The target is UPF0201 protein MmiEs2_15170 from Methanimicrococcus.

Target sequence: MIHAKITFSAPVYATEDSEKVKAAVSNMVNYGRPKAEEVLPESVSGANHTHEENKTASDDKNPFISDAENIKETAIAVGDLDLLSSIHYLIRKEEIIDTANTALTDGIDETGCKTFVALNKQAALMKHLSFPADTEPLGSVYLEIKAETPDELLKIIDWLTPPTKEGVPVYELKFNEL

Starting binder sequence: EEEEEEETEEERRRRRAERERKRKFLLLLERLMAKLQAEVNDENISEEKKEYARLKIKRKMRLYKKVMQ

All structures here are predicted, and every effect on binding is computed from those models rather than measured.

## Mutant 1: E18A

Once E18A is introduced, the binder is predicted to bind more tightly. Glu18, in the binder's first helix, sits close to the target's Glu110, placing like charges side by side. Alanine is neutral and only grazes Glu110, so the gain probably comes from relieving repulsion. This mutant becomes the reference, the best design so far, on which the next swap is made.

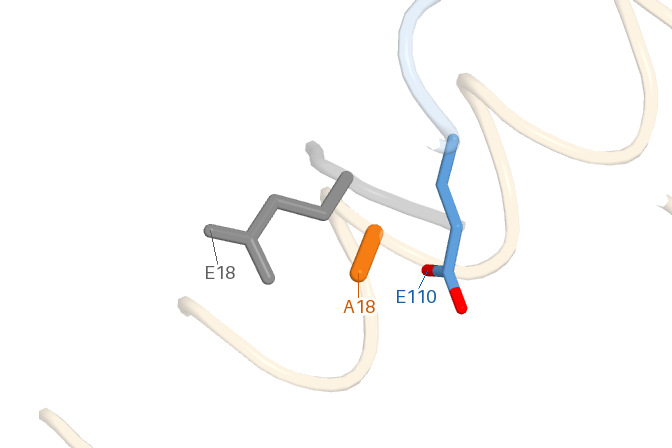
E18A beside the target's Glu110, with the old side chain in gray, the new one in orange and the target in blue. Each close-up shows one of several predicted models, with close polar atoms joined by dashes; some don't hold up in repeat predictions, and the text doesn't count them.

## Mutant 2: K60Y

Against the reference, K60Y likely wins on binding, by a wide margin. Lys60, in the binder's second helix, has no consistent partner on the target. Tyrosine forms a hydrogen bond to the target's Asp158, plausibly because its rigid ring holds a hydroxyl within reach of the carboxylate. Elsewhere, the binder's Glu48 settles against the target's Tyr171, while the binder's Phe25 leaves the target's Ile108 and Gly112. The reference now carries E18A+K60Y.

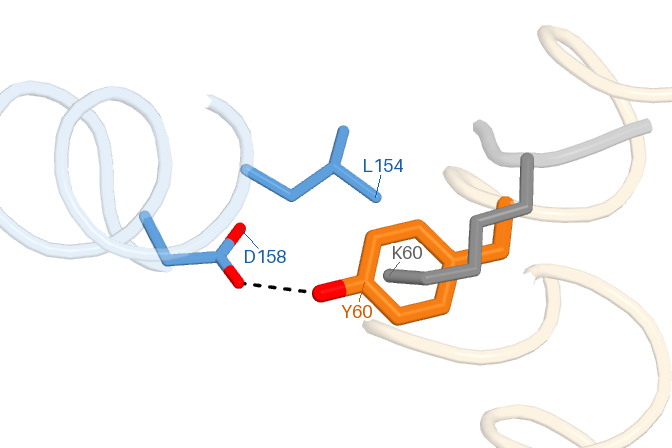
K60Y with the target's Leu154 and Asp158.

## Mutant 3: L28R

For L28R, the computed effect on binding is strongly unfavorable. Leu28, in the first helix, rests against the target's Pro150 and Asp151. Arginine makes a salt bridge with Asp151 but gives up the proline, and the binder's Glu48 loses the target's Tyr171. An exposed ion pair competes with water, and here it seems a poor substitute for leucine's compact nonpolar fit. Leu28 stays.

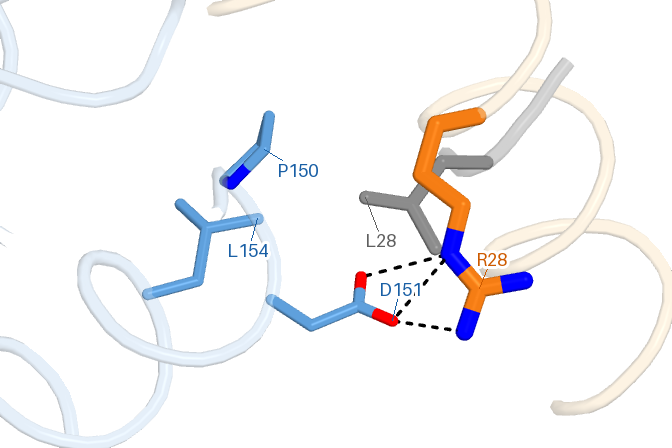
L28R with the target's Pro150, Asp151 and Leu154.

## Mutant 4: I45V

With I45V in place, the binder is expected to be neither tighter nor weaker. Position 45 lies in a binder loop, and neither isoleucine nor valine keeps any lasting contact with the target. Trimming one carbon so far from the interface appears to matter little, and the swap is not carried forward.

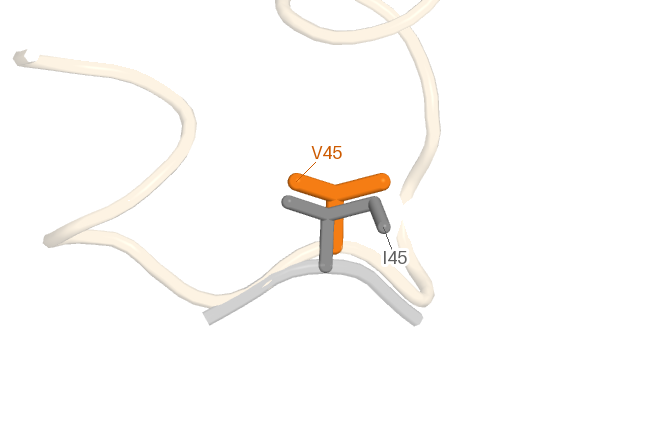
I45V, with no target residue near enough to be drawn.

## Mutant 5: Y52W

Compared with the reference, Y52W likely loses on binding. Tyr52, in the second helix, lies against the target's Pro163, Val170 and Tyr171, all in loops. Tryptophan keeps these partners and also reaches the target's Leu173, while the binder's Lys56 picks up the target's Asp158. The added contacts do not explain the loss, though the larger ring may fit the site less comfortably. Tyr52 is retained.

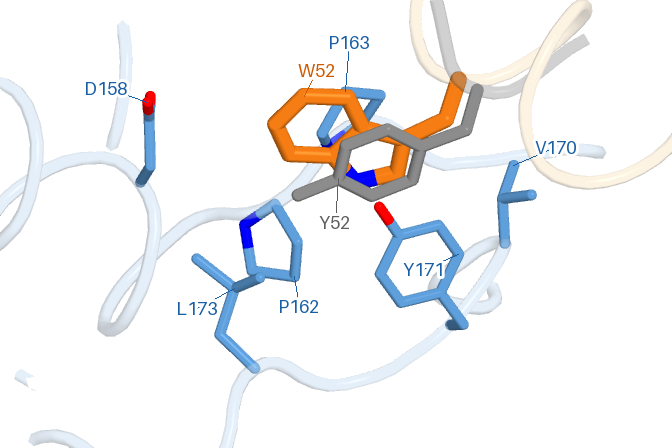
Y52W with the target's Pro163, Val170, Tyr171 and Leu173.

## Mutant 6: R59F

The prediction for R59F is heavily unfavorable to binding. Arg59, in the second helix, forms a salt bridge with the target's Asp98, leans on its Asn101 and donates hydrogen bonds to the backbone of its Thr161 and Pro162. With phenylalanine, the binder can no longer be placed reliably on the target. This ring offers neither charge nor hydrogen-bond donors, so it presumably cannot serve a site that depends on both. The reference keeps Arg59.

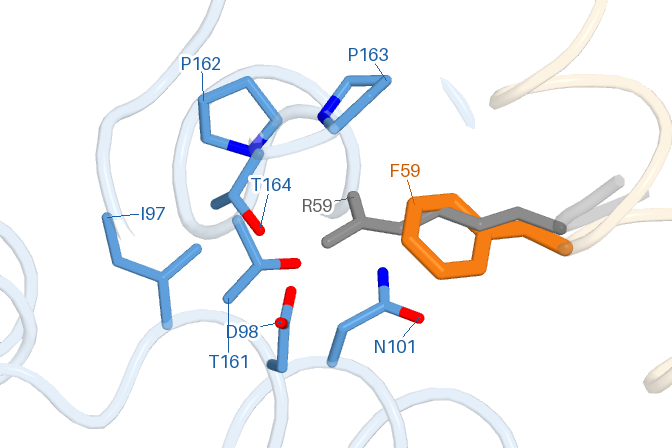
R59F with the target's Asp98, Asn101, Thr161 and Pro162.

## Mutant 7: L55Y

Once L55Y is introduced, the modelled binding is much weaker. Leu55, a turn of helix before Arg59, sits against the target's Pro163, and tyrosine does the same. However, the binder's Arg59 loses its hydrogen bond to the backbone of the target's Pro162, and the binder's Glu48 loses the target's Tyr171. A ring in place of leucine may alter how the helix seats against these target residues. The swap is dropped.

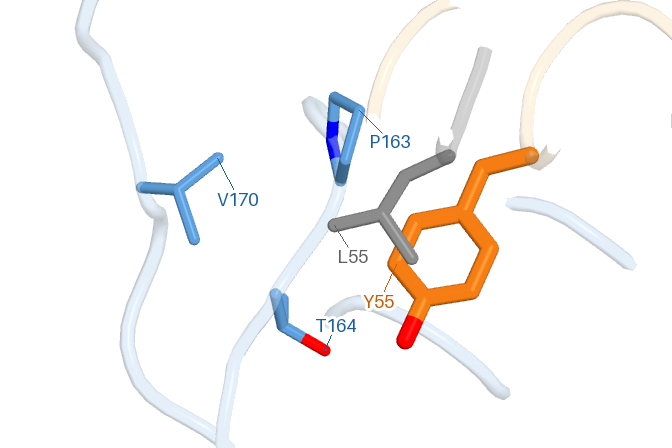
L55Y with the target's Pro163, Thr164 and Val170.

## Mutant 8: L63K

Against the reference, L63K likely loses on binding, and badly. Leu63, in the second helix, covers the target's Thr105 and Ile108. With lysine there, the model finds no trustworthy arrangement of the complex. Burying a charge against a largely nonpolar patch means stripping away its water with little in return, which could account for the result. Leu63 remains.

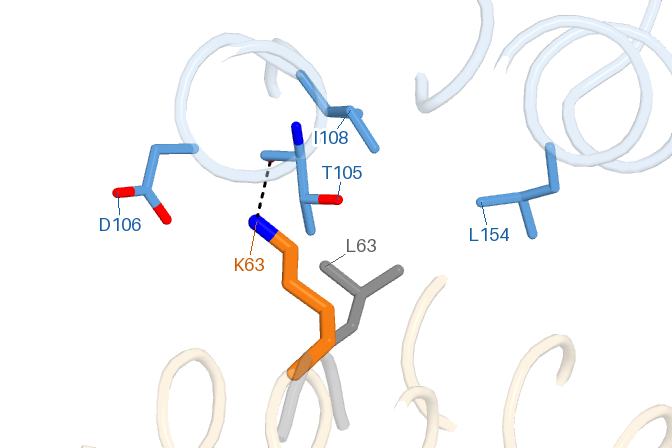
L63K with the target's Thr105, Asp106, Ile108 and Leu154.

## Mutant 9: L55W

The computed verdict on L55W is strongly unfavorable. Where the binder's Leu55 touches the target's Pro163, tryptophan touches Pro162 as well. Its neighbors fare less well: on the binder, Glu48, Tyr52 and Lys56 lose the target's Tyr171, Val170 and Pro163, respectively. As with tyrosine, a side chain shaped unlike leucine seems to disturb the surrounding fit. The reference is unchanged.

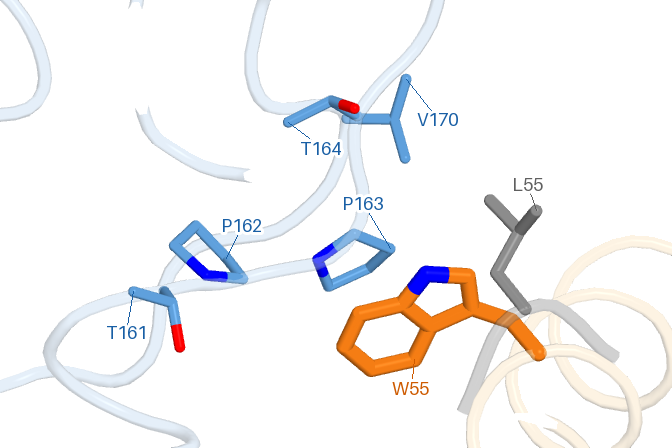
L55W with the target's Pro162, Pro163 and Val170.

## Mutant 10: L28Y

With L28Y, the binder is predicted to become weaker. Tyrosine keeps leucine's contacts with the target's Pro150 and Asp151, adds its Leu154 and forms a hydrogen bond to Asp151. The first helix also gains contacts around the target's Glu110 and Thr111.

In the second helix, though, the binder's Tyr60 loses its bond to the target's Asp158, while Tyr52 and Glu48 lose the target's Pro163 and Tyr171. Both replacements for Leu28 are longer and more polar, and may gain locally at the expense of the overall fit. Leucine is kept.

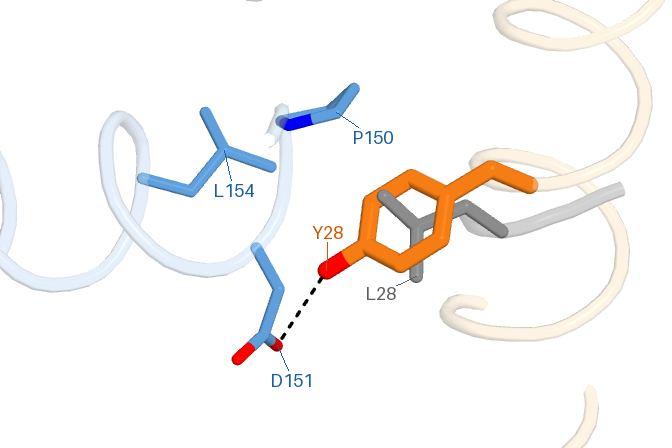
L28Y with the target's Pro150, Asp151 and Leu154.

## Mutant 11: Y52M

Set against the reference, Y52M likely loses on binding. Methionine still meets the target's Val170 and Tyr171, but misses Pro163, which the binder's Tyr52 also covers. The binder's Tyr60 and Glu48 lose their links to the target's Asp158 and Tyr171. Since both a flexible chain and a larger ring fall short, the site appears to suit tyrosine's particular size and shape. The swap is not adopted.

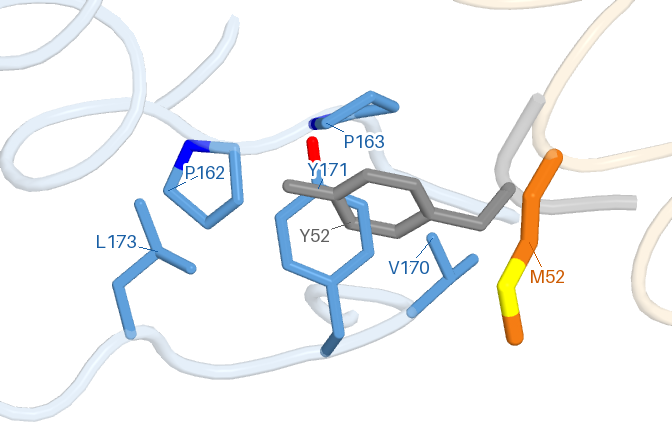
Y52M with the target's Pro163, Val170 and Tyr171.

## Mutant 12: L55N

For L55N, the predicted effect on binding is unfavorable, and large. Asparagine still touches the target's Pro163, as the binder's Leu55 does, but the binder's Tyr60 and Glu48 let go of the target's Asp158 and Tyr171. Excess bulk cannot be the only hazard at this position. A polar amide is probably a poor partner for the proline ring, and asparagine is also less at home in a helix. Leu55 stays.

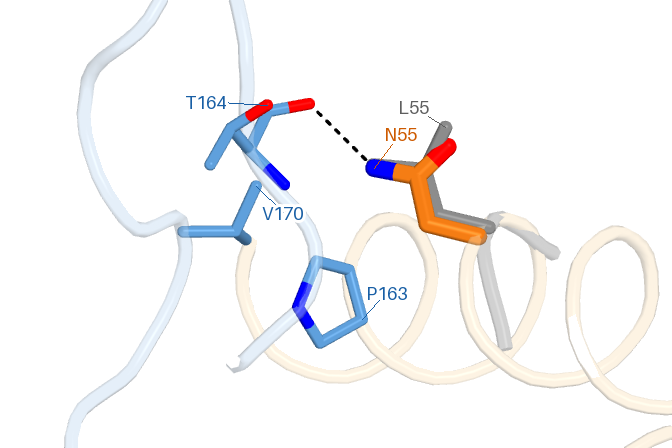
L55N with the target's Pro163, Thr164 and Val170.

## Mutant 13: R62K

Once R62K is made, the binder is expected to bind more weakly. Arg62, in the second helix, only brushes the target's Asn101, Thr102, Thr105 and Asp106, and lysine holds no regular contact at all. The binder's Arg59 gains the target's Pro163, while its Tyr52 loses Val170. The charge is unchanged, so arginine's longer reach and broad hydrogen-bonding tip may be what count, though such light contacts are thin evidence. Arg62 is retained.

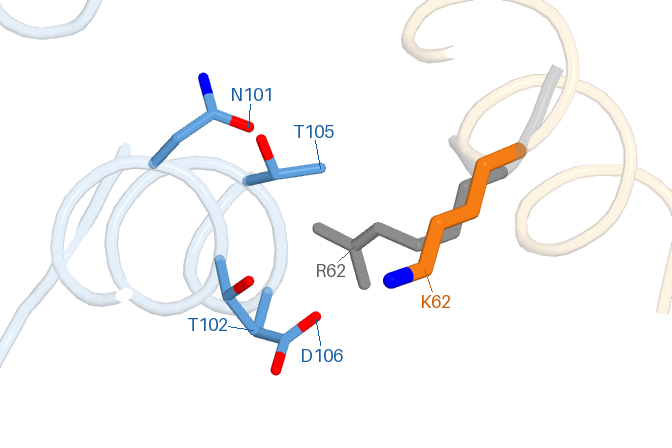
R62K with the target's Asn101, Thr102, Thr105 and Asp106.

## Mutant 14: L55M

Relative to the reference, L55M likely loses on binding. Methionine preserves the contact between the binder's position 55 and the target's Pro163, yet the binder's Tyr60 and Glu48 again part from the target's Asp158 and Tyr171. The predicted loss is smaller than with tyrosine, tryptophan or asparagine. Together, these mutants suggest a need for a medium-sized nonpolar side chain, with branched leucine fitting better than flexible methionine. Leucine remains in place.

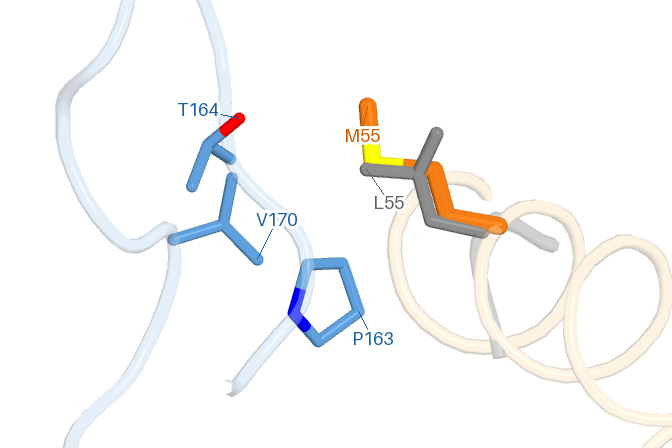
L55M with the target's Pro163, Thr164 and Val170.

## Mutant 15: Y60F

The computed effect of Y60F on binding is sharply unfavorable. Phenylalanine lacks only the hydroxyl of the binder's Tyr60. The hydrogen bond to the target's Asp158 disappears, and the ring rests against the target's Leu154 instead. This comparison isolates the hydroxyl, and suggests that the earlier gain from K60Y depends on the hydrogen bond and not merely on an aromatic ring. The reference keeps Tyr60.

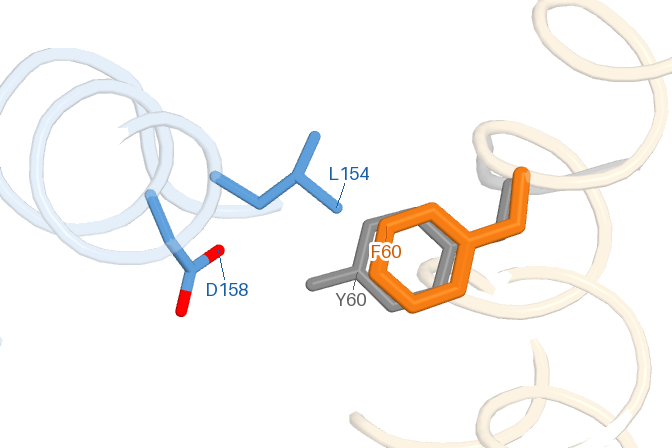
Y60F with the target's Leu154 and Asp158.

## Mutant 16: L29S

After L29S, the binder is predicted to be far weaker. Leu29, in the first helix, makes only glancing contact with the target's Leu154, yet with serine the complex cannot be modelled with confidence. So small a contact does not explain so large an effect. Leucine may support the binder's own fold or shield the nonpolar surface nearby, jobs for which a small polar residue is ill suited. The swap is discarded.

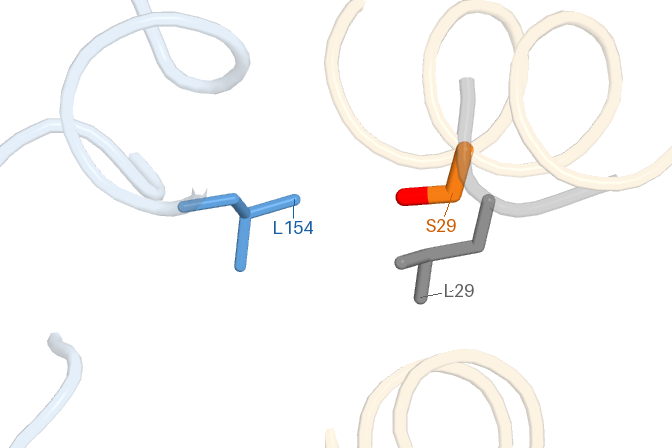
L29S with the target's Leu154.

## Mutant 17: L32M

Against the reference, L32M likely loses on binding. Leu32, in the first helix, just skims the target's Asp151 and Leu154. Methionine makes fuller contact with Leu154, while the binder's Glu48 loses the target's Tyr171. These changes give no clear reason for the result, although methionine's greater flexibility may carry a cost. Leu32 is kept.

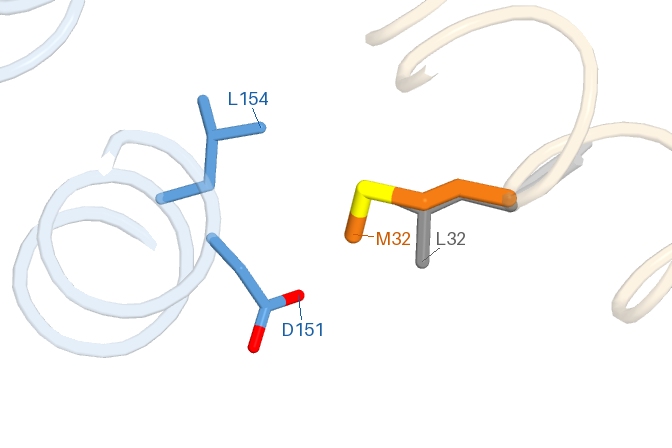
L32M with the target's Asp151 and Leu154.

## Mutant 18: E51L

For E51L, the predicted effect on binding is favorable. Glu51, in the second helix, hardly reaches the target's Lys165, so its charge probably contributes little. Leucine instead nestles against the target's Val170, which the binder's Tyr52 also touches. The gain plausibly comes from extending this nonpolar patch, and the mutant becomes the reference.

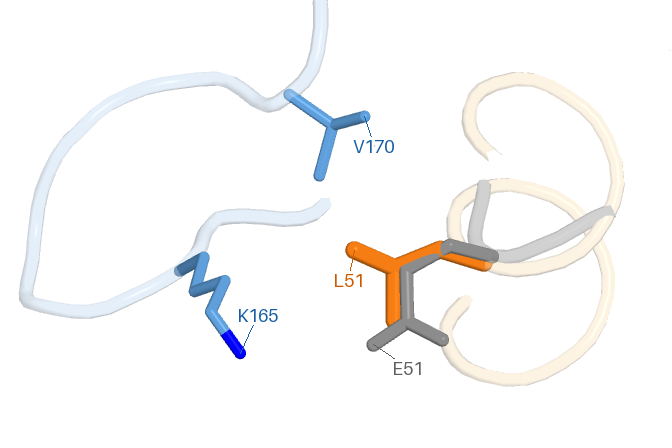
E51L with the target's Lys165 and Val170.

## What the target asks of a binder

The best design overall is E18A+E51L+K60Y. It is predicted to bind far better than the starting binder, and its interface is modelled with confidence.

Final binder sequence: EEEEEEETEEERRRRRAARERKRKFLLLLERLMAKLQAEVNDENISEEKKLYARLKIKRYMRLYKKVMQ

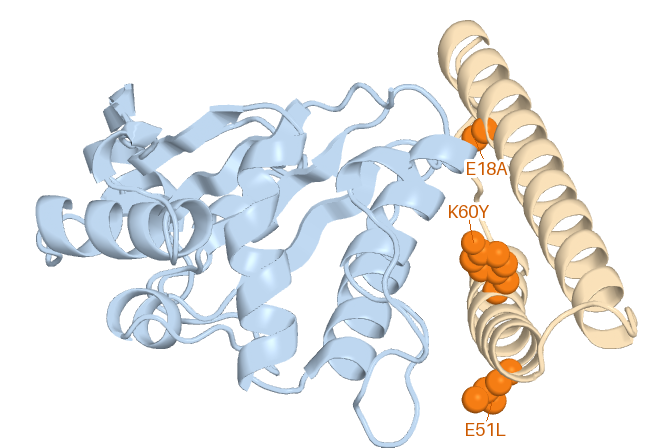
The whole final complex, with the target in pale blue, the binder in pale orange and the side chains that differ from the start as orange spheres.

The predictions favor a binder whose second helix carries most of the interface with well-placed polar groups. The binder's position 59 calls for arginine, joining the target's Asp98 to the backbone of its Thr161 and Pro162. Position 60 calls for tyrosine, whose hydroxyl meets the target's Asp158. In the final model, the binder's Lys56 also forms a salt bridge with Asp158, and its Arg62, preferred over lysine, bonds to the target's Thr105 and Asp106.

Around these, the predictions favor nonpolar surfaces of the right shape. The binder's Leu51, Tyr52 and Leu55 cover the target's Pro163, Val170 and Tyr171, and its Leu63 covers the target's Ile108. On the first helix, leucine is preferred at position 28, against the target's Pro150, and at 29 and 32, near its Leu154. Neutral alanine does better than glutamate at position 18, beside the target's Glu110.

The models disfavor charged or small polar residues in place of the leucines tested, larger rings at binder positions 28, 52 and 55, methionine at 32, 52 and 55, and phenylalanine at 59 or 60. An extra contact is not enough on its own, since several mutants add one and are still predicted to bind more weakly.